# Designing a minibinder for a bacterial nuclear transport factor 2 family protein

The target is a bacterial protein of the nuclear transport factor 2 family.

Target sequence: MSAETPSTEVLRATLEAYFAAIAARDPKRIASVFAEDCEIEDPVGSPIHHGRDGVVGLFASGVAALASHVKITVLAALPSGNSIATHWTMTARGKAGREIEAEGIDVLQVDSQGQIVRAKGYWNASAFRQMLAAN

Starting binder sequence: SELDRLKERFERLIEKYRPKIERLAREAEELGDEDARVIVFAYNNFVKEIEFLIDRYRPGDQETLDDIELLLDIMDDFLA

Computed backbone of the complex, before any changes:
Amino acid sequence: MSAETPSTEVLRATLEAYFAAIAARDPKRIASVFAEDCEIEDPVGSPIHHGRDGVVGLFASGVAALASHVKITVLAALPSGNSIATHWTMTARGKAGREIEAEGIDVLQVDSQGQIVRAKGYWNASAFRQMLAAN
Amino acid sequence: SELDRLKERFERLIEKYRPKIERLAREAEELGDEDARVIVFAYNNFVKEIEFLIDRYRPGDQETLDDIELLLDIMDDFLA
């Protein structure tokens, strides 16, 4: 049961739900894509957040708080085992109307139920935050 | 030092919003108020991230100081 590898179709569906929720800037919707006992390290090298509450906190204090509009484009999505690695770009509009672009790689480990158990993001979130603030 | 000034501002911000956060935490627990829960979790993340940057700061790292100040600005605006 817990050892079953999600299908490629499940991995891609989870990735789509993940980015759709982020683009909607809805932290509770984002957290619903994750397993209850998940971990997220985003970006890698920053504190690891645990559980859906941690995911809510991360996104509610981040992109949902800073941007009025978010568009995510997937350049590549590569399933492997129980994981999917994706190369993405994001266009976000700050409160002053300035559009900022970011690029990164996410690796999502997904359980047999299609929920994310572990997420790692490779990107410069600090630079993105400063560009969005416009000051 | 500039780091000491930012740490003092951080402490003041925590004290400024302590009553609001304590109220929202009670509303989240006692009333099942999901909007209050989201705000409390966002607050916890602001604190965690700022503490992380303070701990990793090394003399001369102006980018980290700028990021701490920005996060303090964002936190204050978010909780106002």
């Amino acid at each position: 049961m817990s050892a079953e590898t999600p299908s490629t179709e499940v991995l891609r569906a989870t990735l789509e739900a993940y980015f759709a929720a982020i683009a909607a800037r809805d932290p509770k919707r984002i957290a619903s894509v994750f397993a209850e006992d998940c971990e997220i390290e985003d970006p890698v090298g920053s504190p690891i957040h645990h559980g859906r509450d941690g995911v809510v906190g991360l996104f509610a204090s981040g992109v949902a708080a800073l941007a009025s509009h978010v568009k995510i484009t997937v350049l590549a999505a590569l399933p492997s085992g129980n994981s999917i690695a994706t190369h993405w770009t994001m266009t976000a509009r700050g409160k002053a109307g300035r559009e900022i672009e970011a690029e990164g790689i996410d690796v999502l480990q997904v359980d047999s139920q299609g929920q994310i158990v572990r997420a790692k993001g490779y990107w410069n979130a600090s630079a993105f935050r400063q560009m969005l603030a416009a000051n | 030092s500039e780091l000491d000034r930012l740490k003092e501002r951080f402490e003041r911000l925590i004290e400024k919003y302590r009553p609001k956060i304590e109220r929202l935490a009670r509303e989240a627990e006692e009333l099942g108020d999901e909007d209050a829960r989201v705000i409390v979790f966002a607050y916890n993340n602001f604190v965690k991230e700022i503490e992380f940057l303070i701990d990793r700061y090394r003399p001369g790292d102006q980018e980290t100081l700028d990021d701490i100040e920005l996060l303090l600005d964002i936190m204050d605006d978010f909780l106002a």

All structures and binding outcomes here are computed predictions, and none has been checked by experiment.

## Helix 3 and the middle of helix 2

On the binder's helix 3, E63 grazes the target's Q130 and F78 rests against its A65. Is a candidate with E63->V and F78->W predicted to hold the target more tightly? Seemingly not; its grip loosens. Both new side chains keep the same neighbours, so the contacts do not explain the loss.

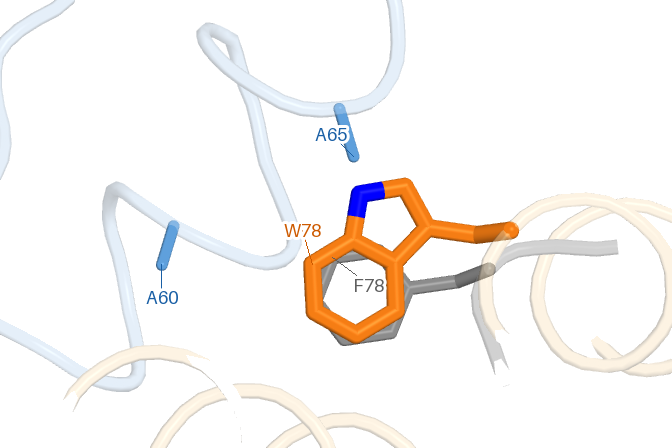
F78->W beside the target's A60 and A65, with the old side chain gray, the new one orange and target residues blue. In every panel, a dashed line is a polar contact in that particular model; the description keeps to bonds found in a majority of the models.

The binder's A42, on helix 2, sits against the target's A60 and S61. Its D67, on helix 3, hydrogen-bonds to the target's S126 and forms a salt bridge with R129. Would A42->N with D67->L be expected to raise or lower binding? Lower it, most likely, and sharply. No reliable bound arrangement emerges. Asparagine may crowd alanine's space, and leucine cannot make aspartate's polar bonds.

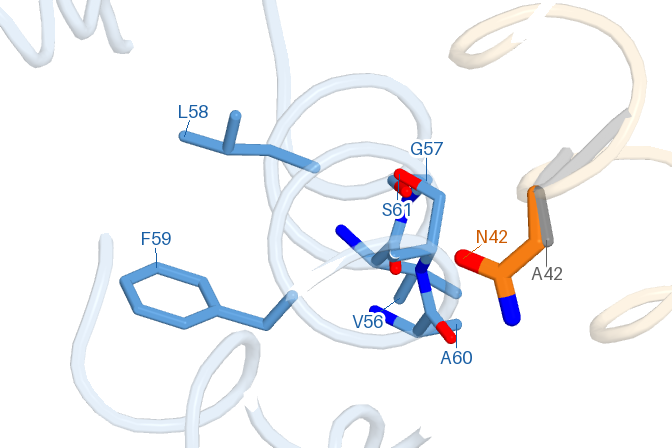
A42->N, overlaid on the earlier design's pose, beside target residues V56 through S61.

What verdict would you give A42->R with D67->Y, at those same sites facing the target's A60 and S61 and its S126 and R129? Very unfavourable; predicted binding falls steeply. Again the binder cannot be placed with confidence. Both replacements add considerable bulk, and either could keep the surfaces apart.

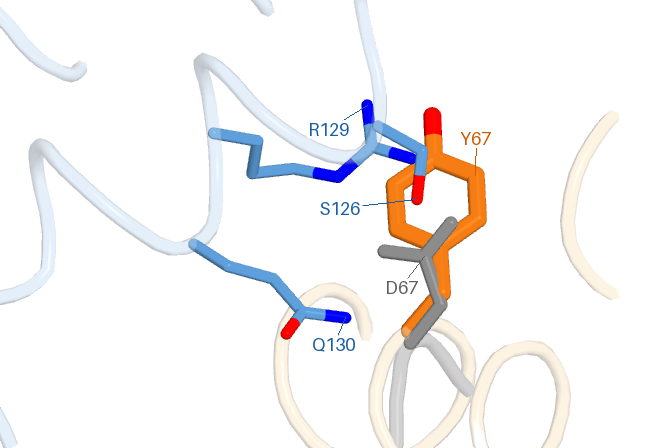
D67->Y, overlaid on the earlier design's pose, with the target's S126, R129 and Q130.

The binder's E49, on helix 2, brushes the target's R129, the salt-bridge partner of D67. Does E49->R with D67->E tighten the modelled hold? Seemingly not; it weakens greatly, leaving no dependable pose. Arginine may repel R129, while glutamate keeps aspartate's charge but could be too long for the site.

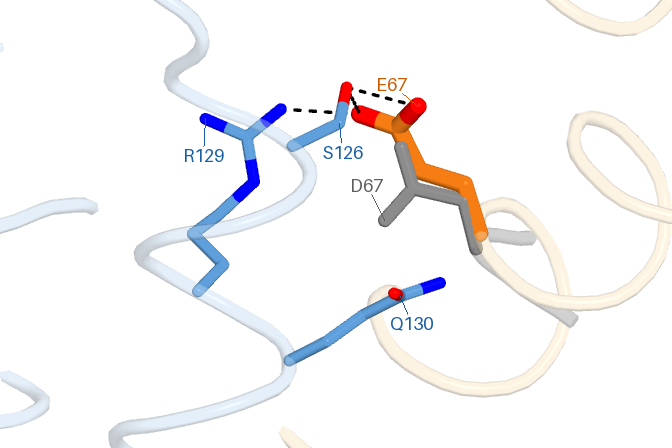
D67->E near the target's S126, R129 and Q130.

## The G45–H49 loop and the surface around R129

On helix 2, the binder's K48 lies along the target's P47 and H49 and hydrogen-bonds to the backbone of I48. The binder's F52 covers S46 and P47 in that same loop. Should K48->F with F52->M raise or lower binding? Lower it, most likely by a lot. F48 keeps lysine's neighbours but loses the backbone bond, and M52 reaches only P47. The binder's N45 also loses touch with the target's L58. The loop may need both a hydrogen-bond donor and a broad ring against it.

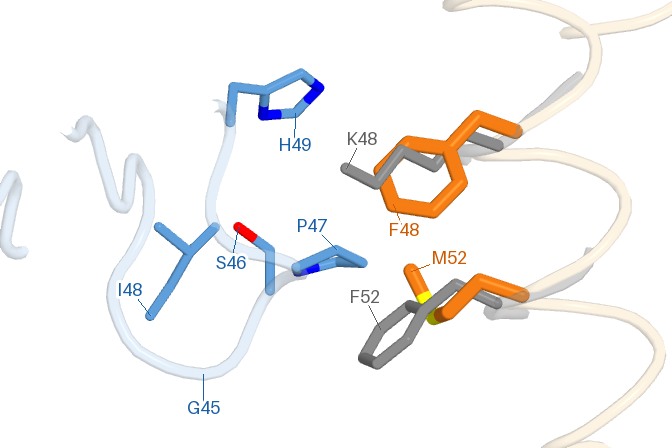
K48->F and F52->M along the target's G45, S46, P47, I48 and H49.

The binder's R56, on helix 2, just reaches the target's G45, while D67 bonds to S126 and R129. How would you judge R56->Q with D67->H? Unfavourable; computed binding goes down. Q56 has no steady partner. H67 leans on S126 and hydrogen-bonds to R129, probably a poorer substitute for aspartate's bonds. Elsewhere, the binder's I74 gains the target's A133 as L70 loses it, N45 leaves the target's L58, and the salt bridge from the binder's D77 to the target's K95 disappears.

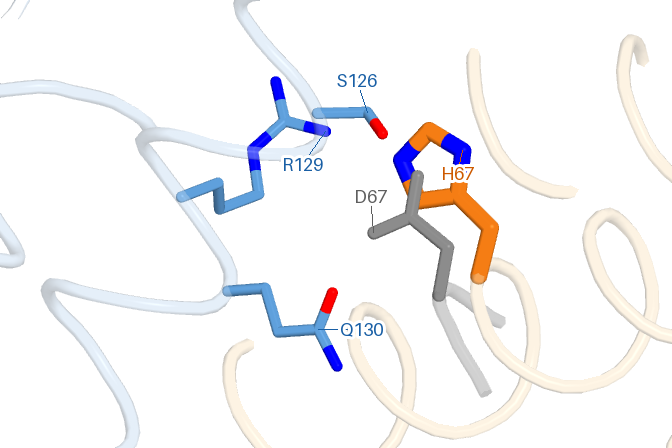
D67->H with the target's S126, R129 and Q130.

On helix 3 of the running best, D67 pairs with the target's R129 and S126, and D77 with its K95. Does D67->I with D77->K give a firmer predicted grip? Seemingly not; it is far looser. I67 merely rests on S126 and K77 skims the target's N135, although the binder's N45 gains some packing against H49. Removing both salt bridges from a positively charged surface, and adding a positive charge, plausibly explains the drop.

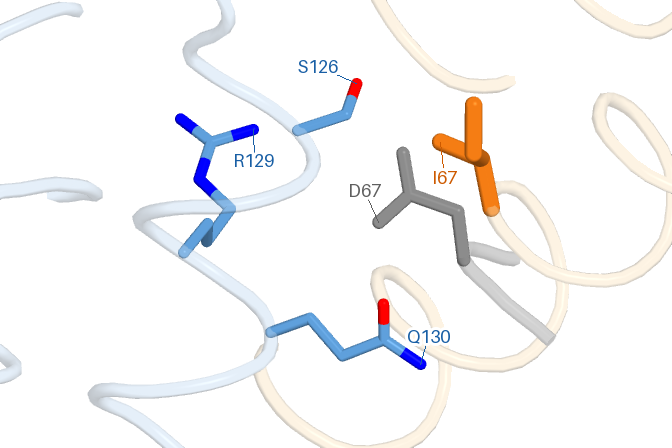
D67->I with the target's S126, R129 and Q130.

The binder's F52 covers the target's S46 and P47, and its L71, on helix 3, lies against R129. Which way would F52->L with L71->H be expected to move binding? Far downward, most likely. No convincing complex is found. Leucine lacks the flat ring that suits proline, and histidine may fit poorly beside arginine, but their effects cannot be separated.

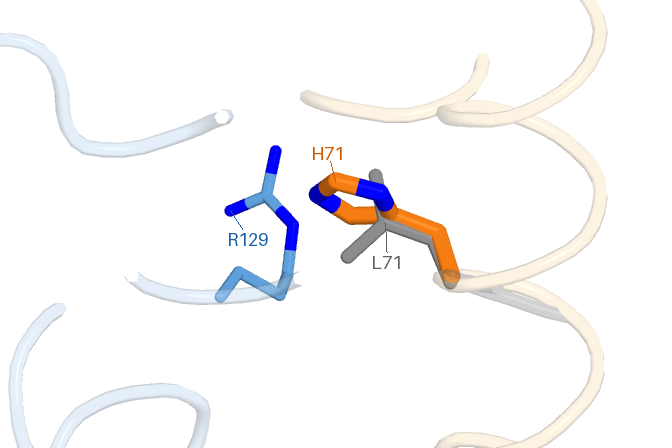
L71->H, overlaid on the earlier design's pose, next to the target's R129.

Also on helix 3, the binder's D66 has no steady target partner, and its I74 touches the target's L66. What is your verdict on D66->H with I74->E? Favourable; predicted binding goes up. H66 settles against the target's Q130, while E74 keeps the L66 contact and forms a salt bridge with R129. Glutamate probably suits this spot because its carbon stem can meet leucine while its charged tip reaches arginine, though H66 may share the credit.

Nearby contacts shift too. The binder's D67 gives up its bridge to R129, L71 leaves R129, L70 leaves A133, and E49 now meets the target's P47. This candidate becomes the running best, and both replacements carry forward.

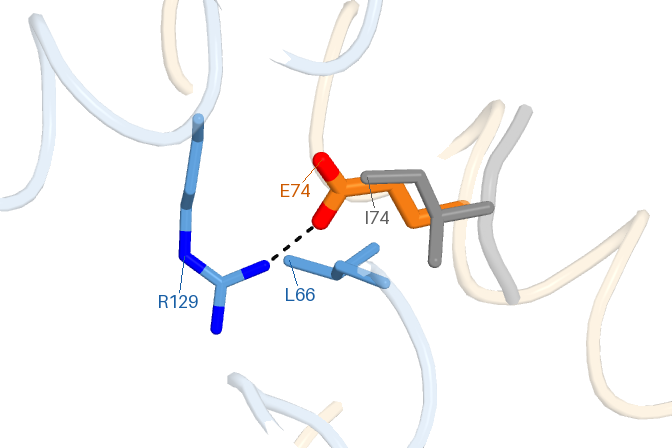
I74->E with the target's L66 and R129.

On helix 2, the binder's V38 nestles against the target's K28 and V56, and F52 now spans G45, S46 and P47. Is V38->Q with F52->R predicted to hold on more tightly? Seemingly not; the grip slackens drastically, and no trustworthy pose remains. Both replacements put long polar side chains where nonpolar ones make contact, which probably spoils the packing.

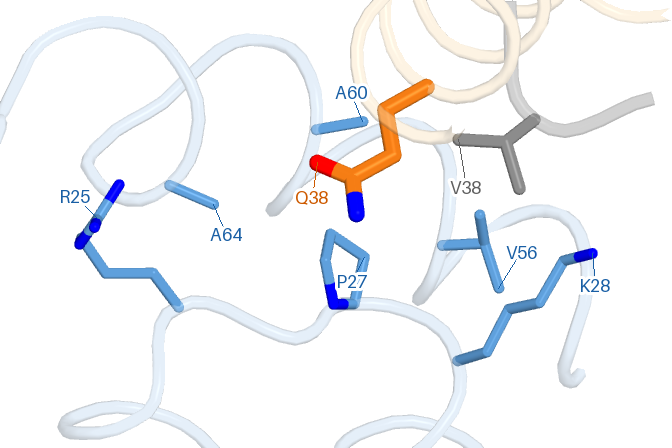
V38->Q among the target's R25, P27, K28, V56, A60 and A64.

Besides F52 on the target's G45–P47 stretch, the binder has L70 against R129 and Q130, and F78 against A65. Would you expect F52->I, L70->Y and F78->R together to raise or lower binding? Lower it, most likely, and severely. The binder's position becomes uncertain. Losing the rings at 52 and 78 could matter, as could the extra bulk at 70.

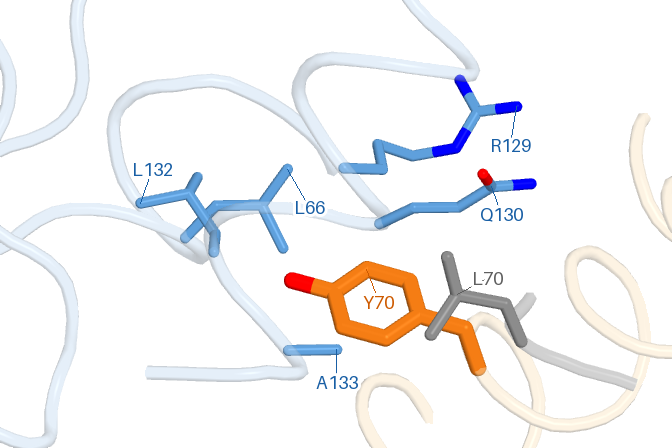
L70->Y among the target's L66, R129, Q130, L132 and A133.

In the running best, the binder's E49 touches the target's P47 and hydrogen-bonds to H49, while R56 hydrogen-bonds to the backbone of G45. How would you rate E49->M with R56->M? Unfavourable; modelled binding declines. M49 only brushes the target's S61 and R129, and M56 finds no lasting partner, though the binder's L71 returns to R129. Methionine cannot replace either hydrogen bond, so the loop is probably less well secured.

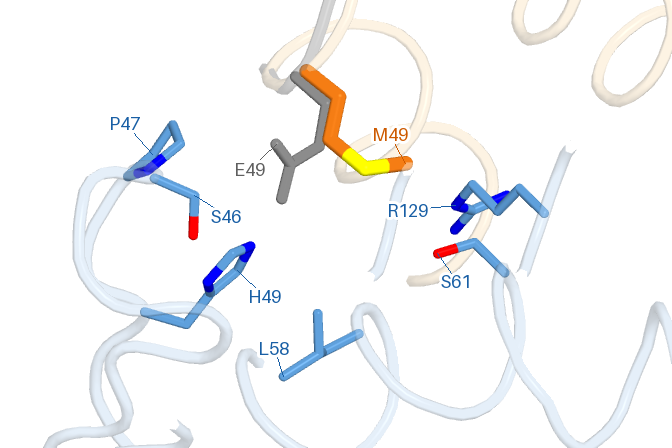
E49->M near the target's S46, P47, H49, L58, S61 and R129.

## Helix 2 against the D53–S61 surface

The binder's F41 lies against the target's D53 and V56, F46 against S61, and E49 against P47 and H49. Does a candidate with F41->L, F46->W and E49->Q have a tighter predicted hold? Seemingly yes. L41 and W46 keep their predecessors' partners, Q49 has no steady contact, and the binder's N45 loses the target's L58. These contacts do not explain the gain, though the resized side chains may fit more snugly. E49's bond to the loop appears dispensable here, which casts some suspicion on the loss of R56 in the previous candidate. All three replacements carry forward into the new running best.

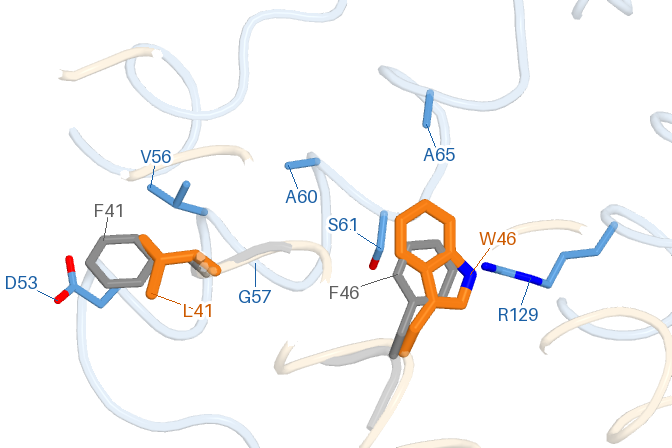
F41->L and F46->W with target residues including D53, V56, A60 and S61.

The binder's R37, on helix 2, forms a salt bridge with the target's D53, and A42 still meets A60 and S61. Should R37->K with A42->L raise or lower binding? Lower it, most likely by a wide margin. No credible bound pose appears. Lysine preserves the charge, so crowding by leucine is the likelier cause, in keeping with the other enlargements at 42.

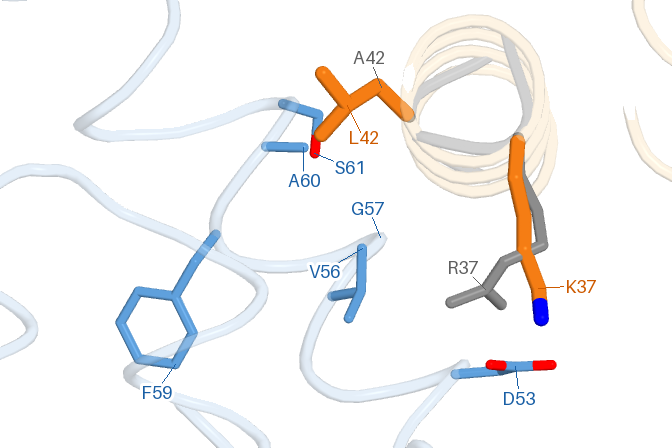
A42->L and R37->K, overlaid on the earlier design's pose, with target residues including D53, V56, A60 and S61.

The binder's N45 hydrogen-bonds to the target's H49 and S61 and lies against G57. D67 now hydrogen-bonds to S126 and Q130, and E74 touches L66 while bridging to R129. What verdict would you give N45->L, D67->H and E74->Q? Strongly unfavourable; computed binding plunges. L45 contacts H49, G57 and L58 without hydrogen bonds, and H67 only leans on S126. Q74 keeps L66 but trades the salt bridge for a hydrogen bond. The binder's K48 also lets go of P47 and the I48 backbone. Thinning the polar network in so many places is the probable cause.

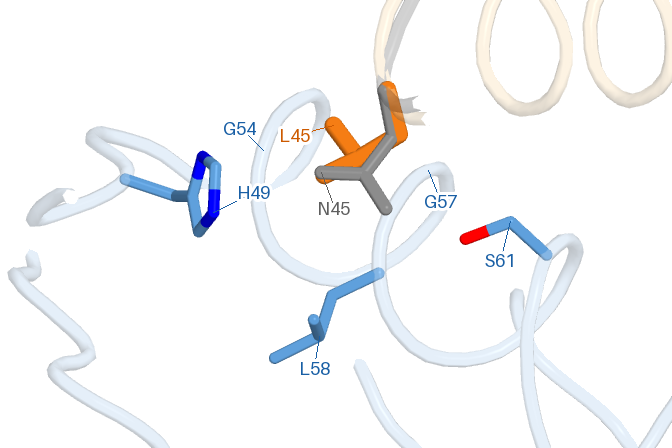
N45->L among the target's H49, G54, G57, L58 and S61.

Along helix 2, the binder's V38 meets the target's K28 and V56, A42 meets A60 and S61, and N45 sits by G57 while bonding to H49 and S61. Would V38->R, A42->F and N45->Q strengthen the predicted grip? Seemingly not; it weakens dramatically, and the complex cannot be modelled with confidence. Each replacement enlarges a side chain on a close-fitting face, and arginine may also repel K28.

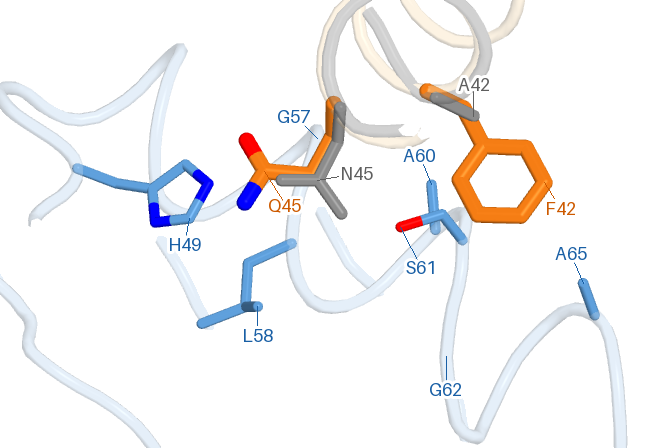
N45->Q and A42->F, overlaid on the earlier design's pose, with target residues including H49, G57, A60 and S61.

## What the target favours

The best design overall carries F41->L, F46->W, E49->Q, D66->H and I74->E. It is predicted to bind better than the starting design, with a confidently modelled interface.

Final binder sequence: SELDRLKERFERLIEKYRPKIERLAREAEELGDEDARVIVLAYNNWVKQIEFLIDRYRPGDQETLHDIELLLDEMDDFLA

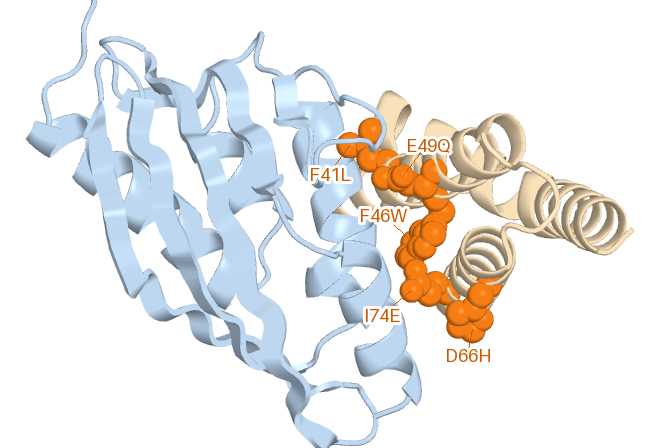
The whole final complex, with the target pale blue, the binder pale orange and side chains that differ from the start as orange spheres.

Every candidate combines replacements, so the preferences at individual positions are inferences. On the binder's helix 2, the predictions favour compact side chains against the target's V56–S61 stretch: nonpolar V38, tiny A42, and N45 bonding to H49 and S61. Nonpolar L41 and aromatic W46 fit alongside them, and positive R37 pairs with the target's D53. For the target's loop, they favour K48 as a donor to the I48 backbone and the ring of F52 over P47. Binder position 49 needs no steady contact.

On helix 3, they favour short, acidic D67 by the target's S126 and Q130, and longer, acidic E74 between L66 and R129. The binder's H66 against Q130, L70 against R129 and Q130, and F78 against A65 complete the surface.

The predictions argue against enlarging binder positions 38 or 42, removing the ring at 52, replacing D67, or giving up the hydrogen bonds of N45 and K48. Added positive charge near the target's K28, K95 or R129 also looks best avoided.